The target is the Mg chelatase-related protein C-terminal domain-containing protein from the Microgenomates group, possibly just one domain of it. The site in question is a mostly helical surface that also takes in a short loop near the N-terminus.

Target sequence: MTIDELLPRVEYSALLCLNRASEQFAFSYRRYESMLRISYTIASLDQSDIVTKHQLLEALQYREQRI

Starting binder, a 121-residue nanobody (VHH): EVQLVESGGGLVQPGGSLRLSCAASGSIRNIPSMAWYRQAPGKGRELVAGINGGGRTDYADSVKGRFTISRDNAKNTLYLQMNSLRPEDTAVYYCAFPLYLFRPIPLREYWGQGTLVTVSS

This is the structural model for those sequences.
Amino acid sequence: MTIDELLPRVEYSALLCLNRASEQFAFSYRRYESMLRISYTIASLDQSDIVTKHQLLEALQYREQRI
Amino acid sequence: EVQLVESGGGLVQPGGSLRLSCAASGSIRNIPSMAWYRQAPGKGRELVAGINGGGRTDYADSVKGRFTISRDNAKNTLYLQMNSLRPEDTAVYYCAFPLYLFRPIPLREYWGQGTLVTVSS
């Protein structure tokens, strides 16, 4: 699934959260895309078609701990 | 260049309603997400409501059930219907969008000039 296909499935508040984290930690495009994909995977495991702020924050916790 | 013009603010009594509009113009392509923010005197800006490219809406807890965000793509206009207004809703309201989609980073939000909403008896 491309980033253009993912973005319509992400709530504005989740996108804002990711964009602020990206600015604060200077994400590369690959890392930014990875966060979106991870958050969508988490949403799918919760049986949701929409990434909310909750899934995005969970994804960020995984990446932030390893970097 | 992008221009955002908010309108529809004013003075209203508690329990009243207002409908805000935001006209977007300029050379922007693919505005997938838009939002309303507000800034009360002496406070920072806060997200009030967002709508994404797929039409999914989300709201701050303080306005859920009272405010409705919508947009009319044919007119390039974003709306905020505000019902059951309270004195704590008094703020300058801004239309905004993140400029993200053509570049990995940085994204920043563009804001209009704002429209004042005052809820007072």
């Amino acid at each position: 699934m491309t980033i253009d296909e993912l973005l319509p499935r992400v709530e504005y508040s989740a996108l804002l959260c990711l964009n602020r984290a990206s600015e604060q930690f200077a994400f590369s495009y690959r890392r930014y895309e990875s966060m979106l994909r991870i958050s969508y995977t988490i949403a799918s495991l919760d049986q949701s078609d929409i990434v909310t702020k909750h899934q995005l924050l969970e994804a960020l916790q995984y990446r932030e701990q390893r970097i | 260049e992008v221009q955002l013009v908010e309108s529809g603010g004013g003075l209203v009594q508690p329990g009243g309603s207002l409908r805000l509009s935001c006209a977007a113009s300029g050379s922007i392509r693919n505005i997938p997400s838009m939002a309303w923010y507000r800034q009360a005197p002496g406070k920072g800006r806060e997200l009030v409501a967002g709508i994404n490219g797929g039409g999914r809406t989300d709201y701050a807890d303080s306005v859920k059930g009272r405010f409705t965000i919508s947009r009319d793509n044919a007119k390039n206009t974003l709306y905020l219907q505000m019902n059951s207004l309270r004195p704590e809703d008094t703020a300058v309201y801004y239309c905004a969008f993140p400029l993200y989609l053509f570049r990995p980073i940085p994204l920043r939000e563009y804001w209009g000039q704002g429209t004042l909403v005052t809820v007072s008896s």

Every structure and binding outcome here came from computational prediction, and none was measured. Residues are numbered sequentially along each chain, not by an antibody scheme. Each mutant was made from, and compared with, the best design so far, called the parent.

## Mutant 1: position 58

With aspartate 58 changed to glutamate, the binder was predicted to bind about as strongly as the parent. Neither version could be placed reliably on the target, so there were no contacts by which to judge the longer CDR2 side chain. The edit was not kept.

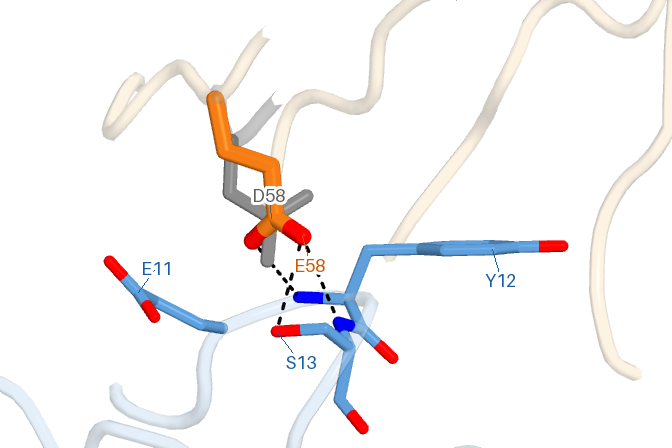
Aspartate 58 to glutamate, with the old side chain in gray, the new one in orange, and target Glu11, Tyr12 and Ser13 in blue. Dashes in these pictures mark polar contacts in a single prediction; the description keeps to bonds found in a majority of the models.

## Mutant 2: positions 56 and 101

Arginine 56 to glycine and leucine 101 to arginine were evaluated together, and predicted binding was weaker than the parent's. The pair removed a positive charge from CDR2 and added one to CDR3. With the binding mode still uncertain, neither edit could be singled out, and both were dropped.

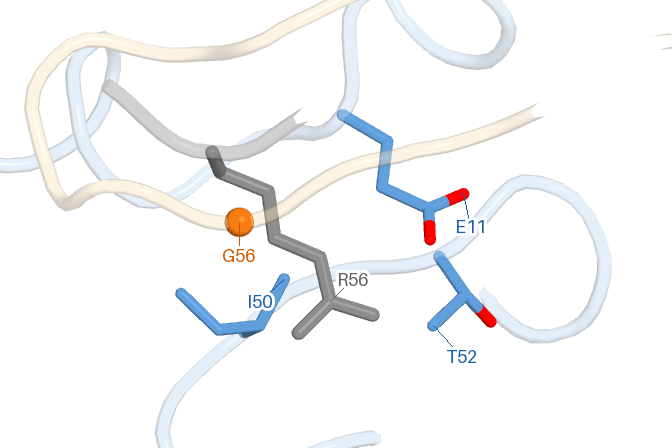
Arginine 56 to glycine, shown with target Glu11, Ile50 and Thr52.

## Mutant 3: position 54

Against the parent, glycine 54 to valine came out far stronger in predicted binding. The nanobody now had a well-defined placement, in which Val54 of CDR2 made a backbone-to-backbone hydrogen bond with target Pro8 and rested against target Arg9. Valine restricts the backbone and adds nonpolar surface, so it may have both steadied CDR2 and improved its fit to the target loop. This mutant became the parent.

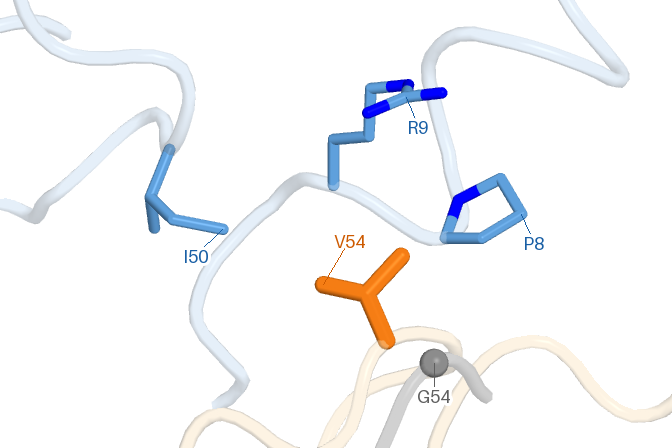
Glycine 54 to valine, shown with target Pro8, Arg9 and Ile50.

## Mutant 4: position 58

On the new parent, the aspartate 58 to glutamate variant was predicted to gain affinity. Asp58 had lain against target Glu11, despite their like charges, and hydrogen-bonded to the backbone and side chain of target Ser13. Glu58 kept all of that and also bonded to the backbone of target Tyr12, probably thanks to its extra methylene. The edit was kept. It had made no difference earlier, which suggests that extra reach helped only once the binder had a settled position.

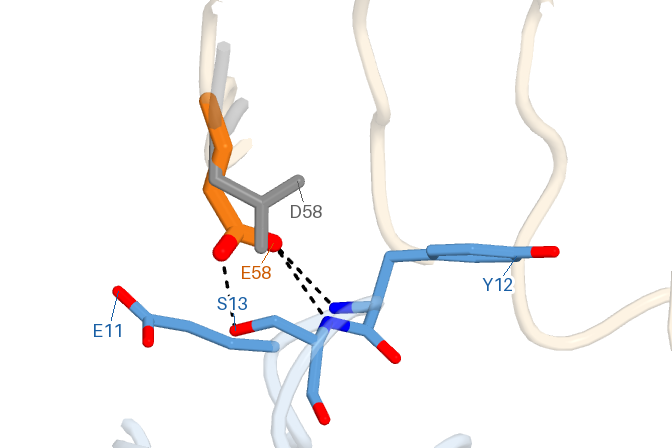
Aspartate 58 to glutamate, beside target Glu11, Tyr12 and Ser13.

## Mutant 5: position 35

Bearing the alanine 35 to leucine edit, the binder was predicted to bind far less strongly. The methyl group of Ala35, in CDR1, had sat against target Tyr12, and with leucine the complex no longer had a dependable arrangement. The likely reason was too little room beside the ring. Alanine stayed.

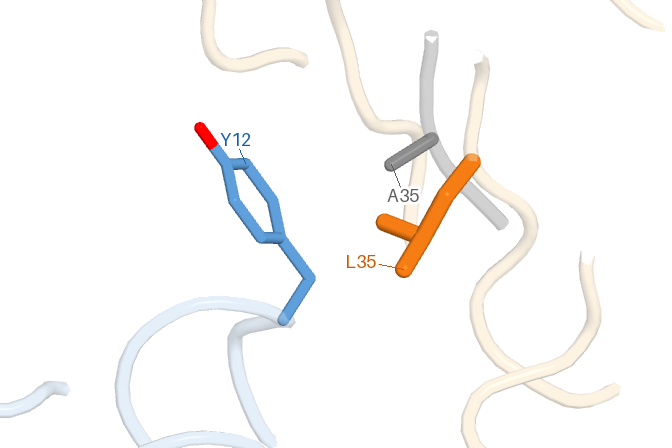
Alanine 35 to leucine, shown with target Tyr12.

## Mutant 6: position 106

When proline 106 to leucine was evaluated, modelled binding was about as strong as the parent's. Neither residue made a consistent target contact from this CDR3 position, which fitted the lack of effect. The parent was unchanged.

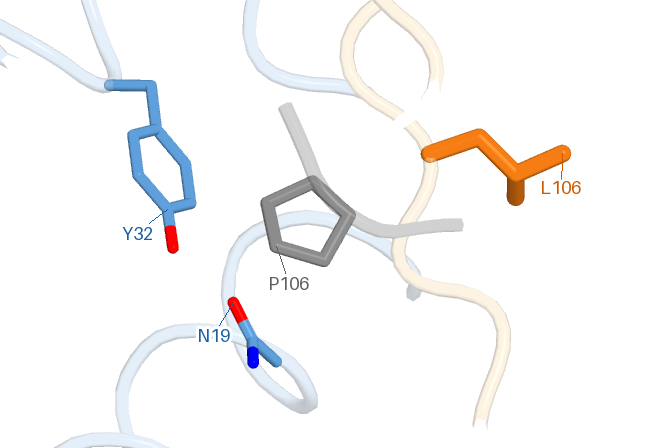
Proline 106 to leucine, shown with target Asn19 and Tyr32.

## Mutant 7: position 35

Compared with the parent, alanine 35 to methionine was far weaker in predicted binding. Where alanine had fitted against target Tyr12, methionine left the binder without a clear docking position. Since a flexible, unbranched chain failed just as leucine had, size looked more important than shape. The edit was discarded.

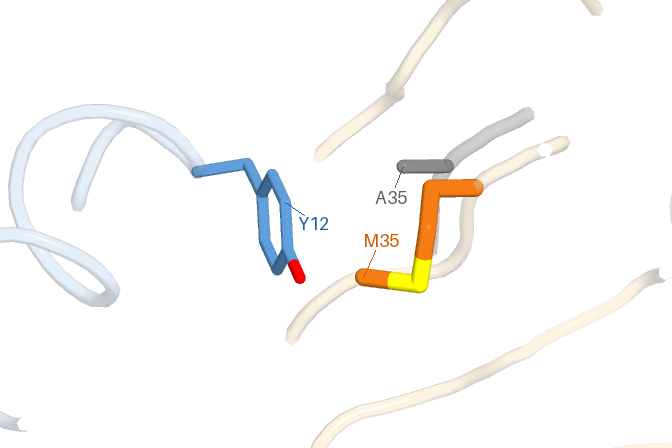
Alanine 35 to methionine, shown with target Tyr12.

## Mutant 8: positions 98 and 104

The variant combining proline 98 to leucine with proline 104 to glycine gained predicted affinity. Pro98 had touched target Leu15, whereas Leu98 reached both Leu15 and Tyr12, a nonpolar patch suited to leucine. Position 104 had no lasting contact before or after. Further along CDR3, binder Leu107 newly settled against target Leu7 and Leu15 and hydrogen-bonded through its backbone to target Asn19.

Removing the prolines may have let the loop reshape, though the credit could not be divided between the edits. Both were carried forward.

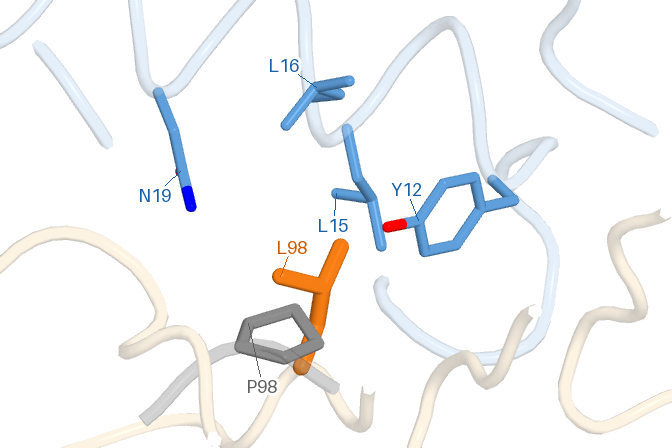
Proline 98 to leucine, among target Tyr12, Leu15, Leu16 and Asn19.

## Mutant 9: positions 58 and 106

Carrying glutamate 58 to isoleucine and proline 106 to valine, the binder was expected to bind far less strongly. In the parent, Glu58 hydrogen-bonded to target Tyr12 and Ser13, and Pro106 by now leaned on target Tyr32. The mutant could not be positioned with any certainty. An isoleucine side chain cannot make those hydrogen bonds, which offered a plausible cause, but the valine may also have contributed. Neither edit was kept.

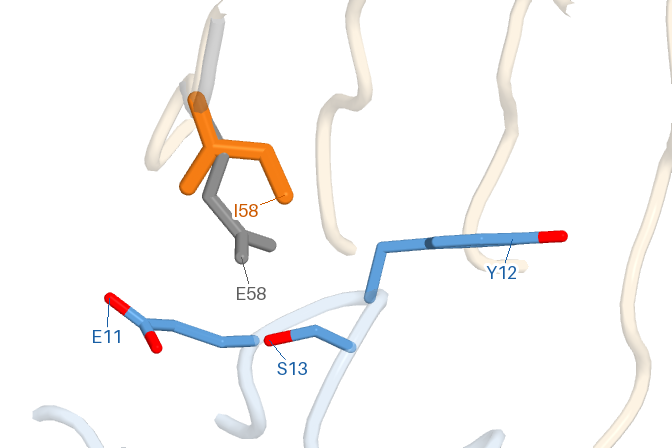
Glutamate 58 to isoleucine, with the mutant laid onto the parent's pose near target Glu11, Tyr12 and Ser13.

## Mutant 10: position 50

On evaluation, glycine 50 to valine gave far weaker predicted binding than the parent. Gly50 in CDR2 had only grazed target Tyr12. Valine pressed against it, and binder Leu98 picked up target Leu16. However, binder Leu47 lost Tyr12, and binder Asn52 lost both its packing against target Pro8 and its hydrogen bond to the backbone of target Val10. The added bulk apparently wedged neighbouring contacts apart, so glycine stayed.

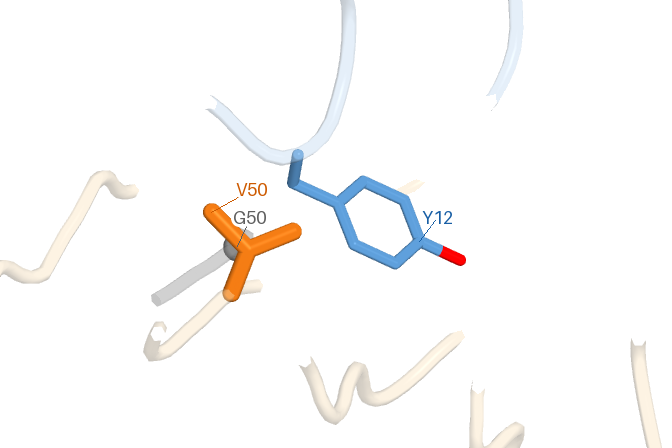
Glycine 50 to valine, beside target Tyr12.

## Mutant 11: positions 33 and 100

Set against the parent, serine 33 to glycine plus tyrosine 100 to lysine was stronger in computed binding. Tyr100 in CDR3 had contacted target Leu7. Lys100 lay along target Ile3, Asp4 and Leu7 and formed a salt bridge with Asp4, using both its hydrocarbon stem and its charged tip.

In CDR1, Ser33 had rested on target Tyr12, while Gly33 merely brushed Tyr12 and Leu15. Binder Asn52 also stopped packing against target Pro8. The salt bridge was a tempting explanation, but neither edit was tested alone. Both went into the parent.

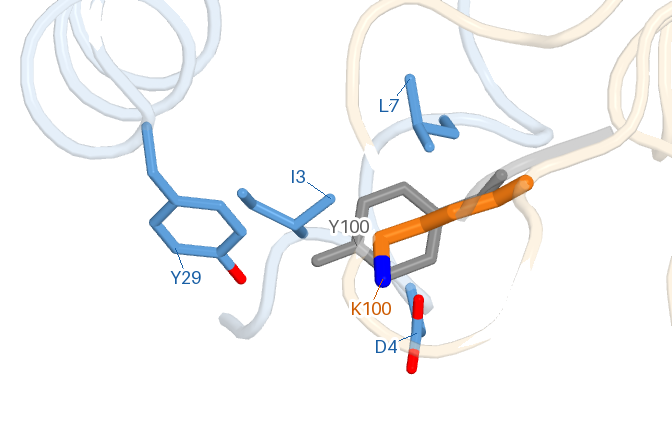
Tyrosine 100 to lysine, shown with target Ile3, Asp4, Leu7 and Tyr29.

## Mutant 12: positions 51 and 98

The variant with isoleucine 51 to lysine and leucine 98 to methionine was predicted to lose affinity. Position 51 hardly reached target Tyr12 in either form. Met98 kept target Tyr12 and Leu15 and added Leu16, and binder Asn52 regained target Pro8. Against that, framework Tyr37 lost its hydrogen bond to target Tyr12, and binder Lys100 lost target Ile3. Either edit might have shifted the fit, and both were dropped.

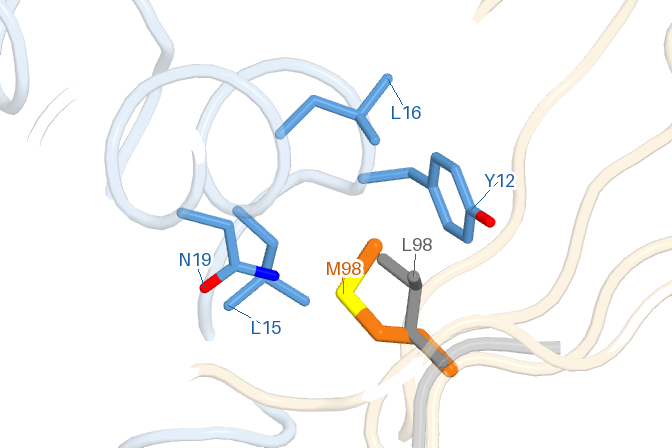
Leucine 98 to methionine, among target Tyr12, Leu15, Leu16 and Asn19.

## Mutant 13: position 34

With methionine 34 changed to tryptophan, the binder was modelled as binding less strongly. Both residues only skimmed target Tyr12, so the contacts did not explain the loss. This CDR1 position usually points into a nanobody's core, where a bulky indole could disturb the loop's support. Methionine was retained.

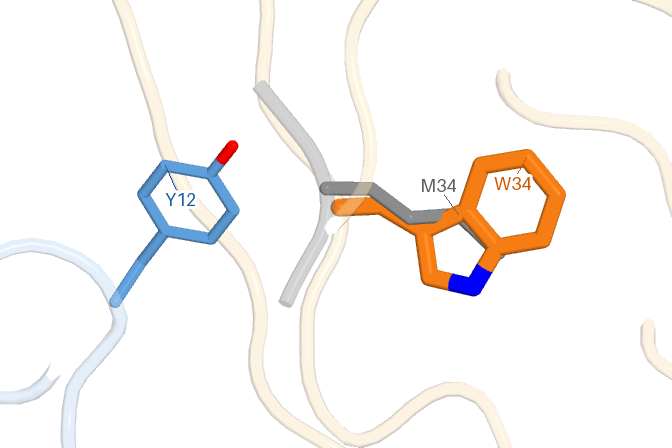
Methionine 34 to tryptophan, shown with target Tyr12.

## Mutant 14: position 53

Glycine 53 to phenylalanine was evaluated next, and predicted binding roughly matched the parent's. Gly53 had shared a backbone hydrogen bond with target Pro8, and Phe53 packed against that proline instead. Binder Asn52 gained contact with target Glu11 as binder Arg56 lost it, and Val54 lost its hold on target Pro8 and Arg9. The gains and losses seemed to cancel, and the edit was not adopted.

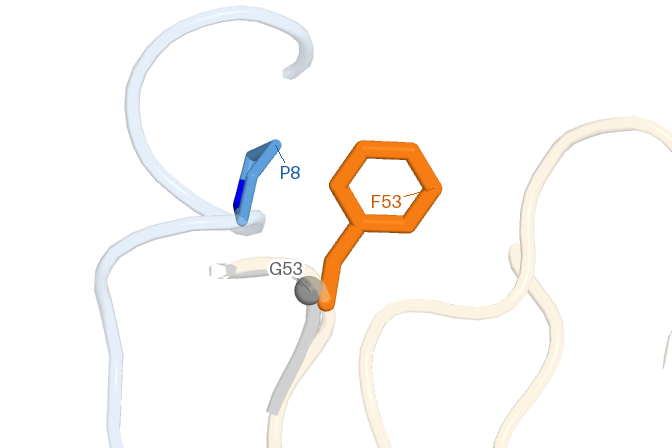
Glycine 53 to phenylalanine, beside target Pro8.

## Mutant 15: position 105

Relative to the parent, isoleucine 105 to phenylalanine was about equivalent in predicted affinity. Ile105 in CDR3 had nestled against target Tyr29 and Tyr32, and the ring extended this to target Phe27 and Ser28. Perhaps isoleucine already covered the useful part of that aromatic patch. The parent stayed as it was.

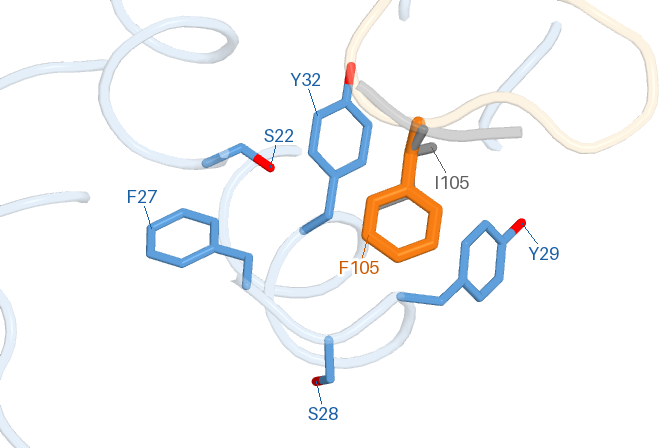
Isoleucine 105 to phenylalanine, shown with target Ser22, Phe27, Ser28, Tyr29 and Tyr32.

## Mutant 16: position 33

The glycine 33 to isoleucine variant was expected to lose affinity. Isoleucine made fuller contact with target Tyr12 and Leu15 than glycine had, but neighbouring binder Pro32 came away from target Leu7. The branched side chain may have nudged CDR1 out of place, and the edit was left out.

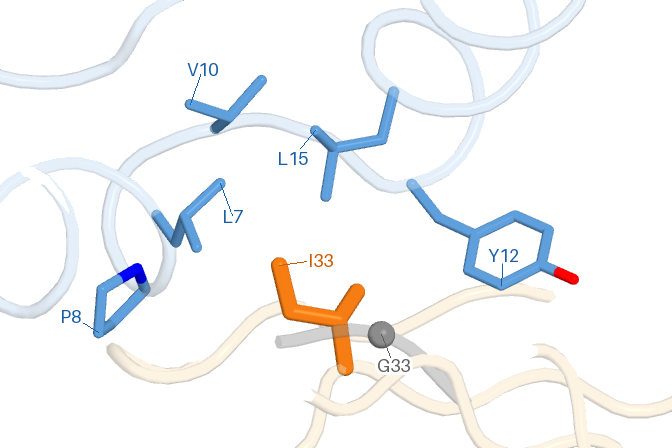
Glycine 33 to isoleucine, shown with target Leu7, Pro8, Val10, Tyr12 and Leu15.

## The resulting design

The best design overall was mutant 11: EVQLVESGGGLVQPGGSLRLSCAASGSIRNIPGMAWYRQAPGKGRELVAGINGVGRTEYADSVKGRFTISRDNAKNTLYLQMNSLRPEDTAVYYCAFLLKLFRGIPLREYWGQGTLVTVSS

It carried serine 33 to glycine, glycine 54 to valine, aspartate 58 to glutamate, proline 98 to leucine, tyrosine 100 to lysine and proline 104 to glycine. Its interface was modelled with confidence, and its predicted binding was far stronger than that of the starting nanobody.

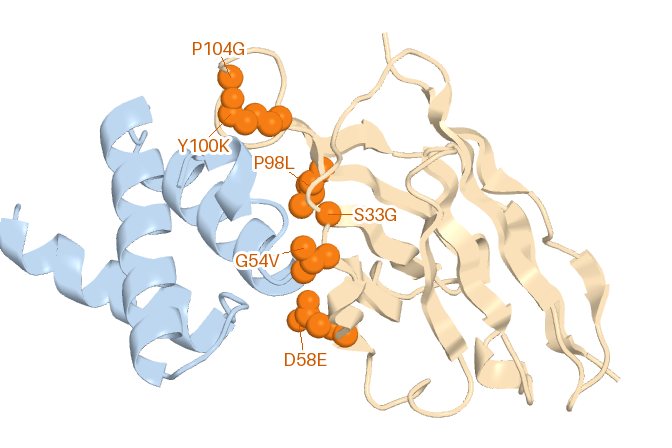
The whole final complex, with the target in pale blue, the binder in pale orange and the side chains that differ from the start as orange spheres.

## What this target wants

The predictions favored a binder built around target Tyr12, with Ala35, Tyr37, Leu47 and Leu98 surrounding it and Tyr37 adding a hydrogen bond. In CDR2, residues 52 to 54 bonded to the target backbone at Pro8 and Val10, and Arg56 paired with target Glu11. The best-supported choices, each tested alone, were valine at 54 and glutamate at 58, the latter long enough to reach the backbone of target Tyr12 and Ser13.

In CDR3, the favored design set Leu98 and Leu107 against target Leu15 and offered a positive charge at 100 to target Asp4, although these features arose from paired edits. Either isoleucine or phenylalanine at 105 suited target Tyr29 and Tyr32.

Above all, the predictions disfavored extra bulk near target Tyr12. They preferred alanine at 35, glycine at 33 and 50, and methionine over tryptophan at 34. A larger side chain that adds its own contact while displacing its neighbours' contacts with the target is the thing to avoid there.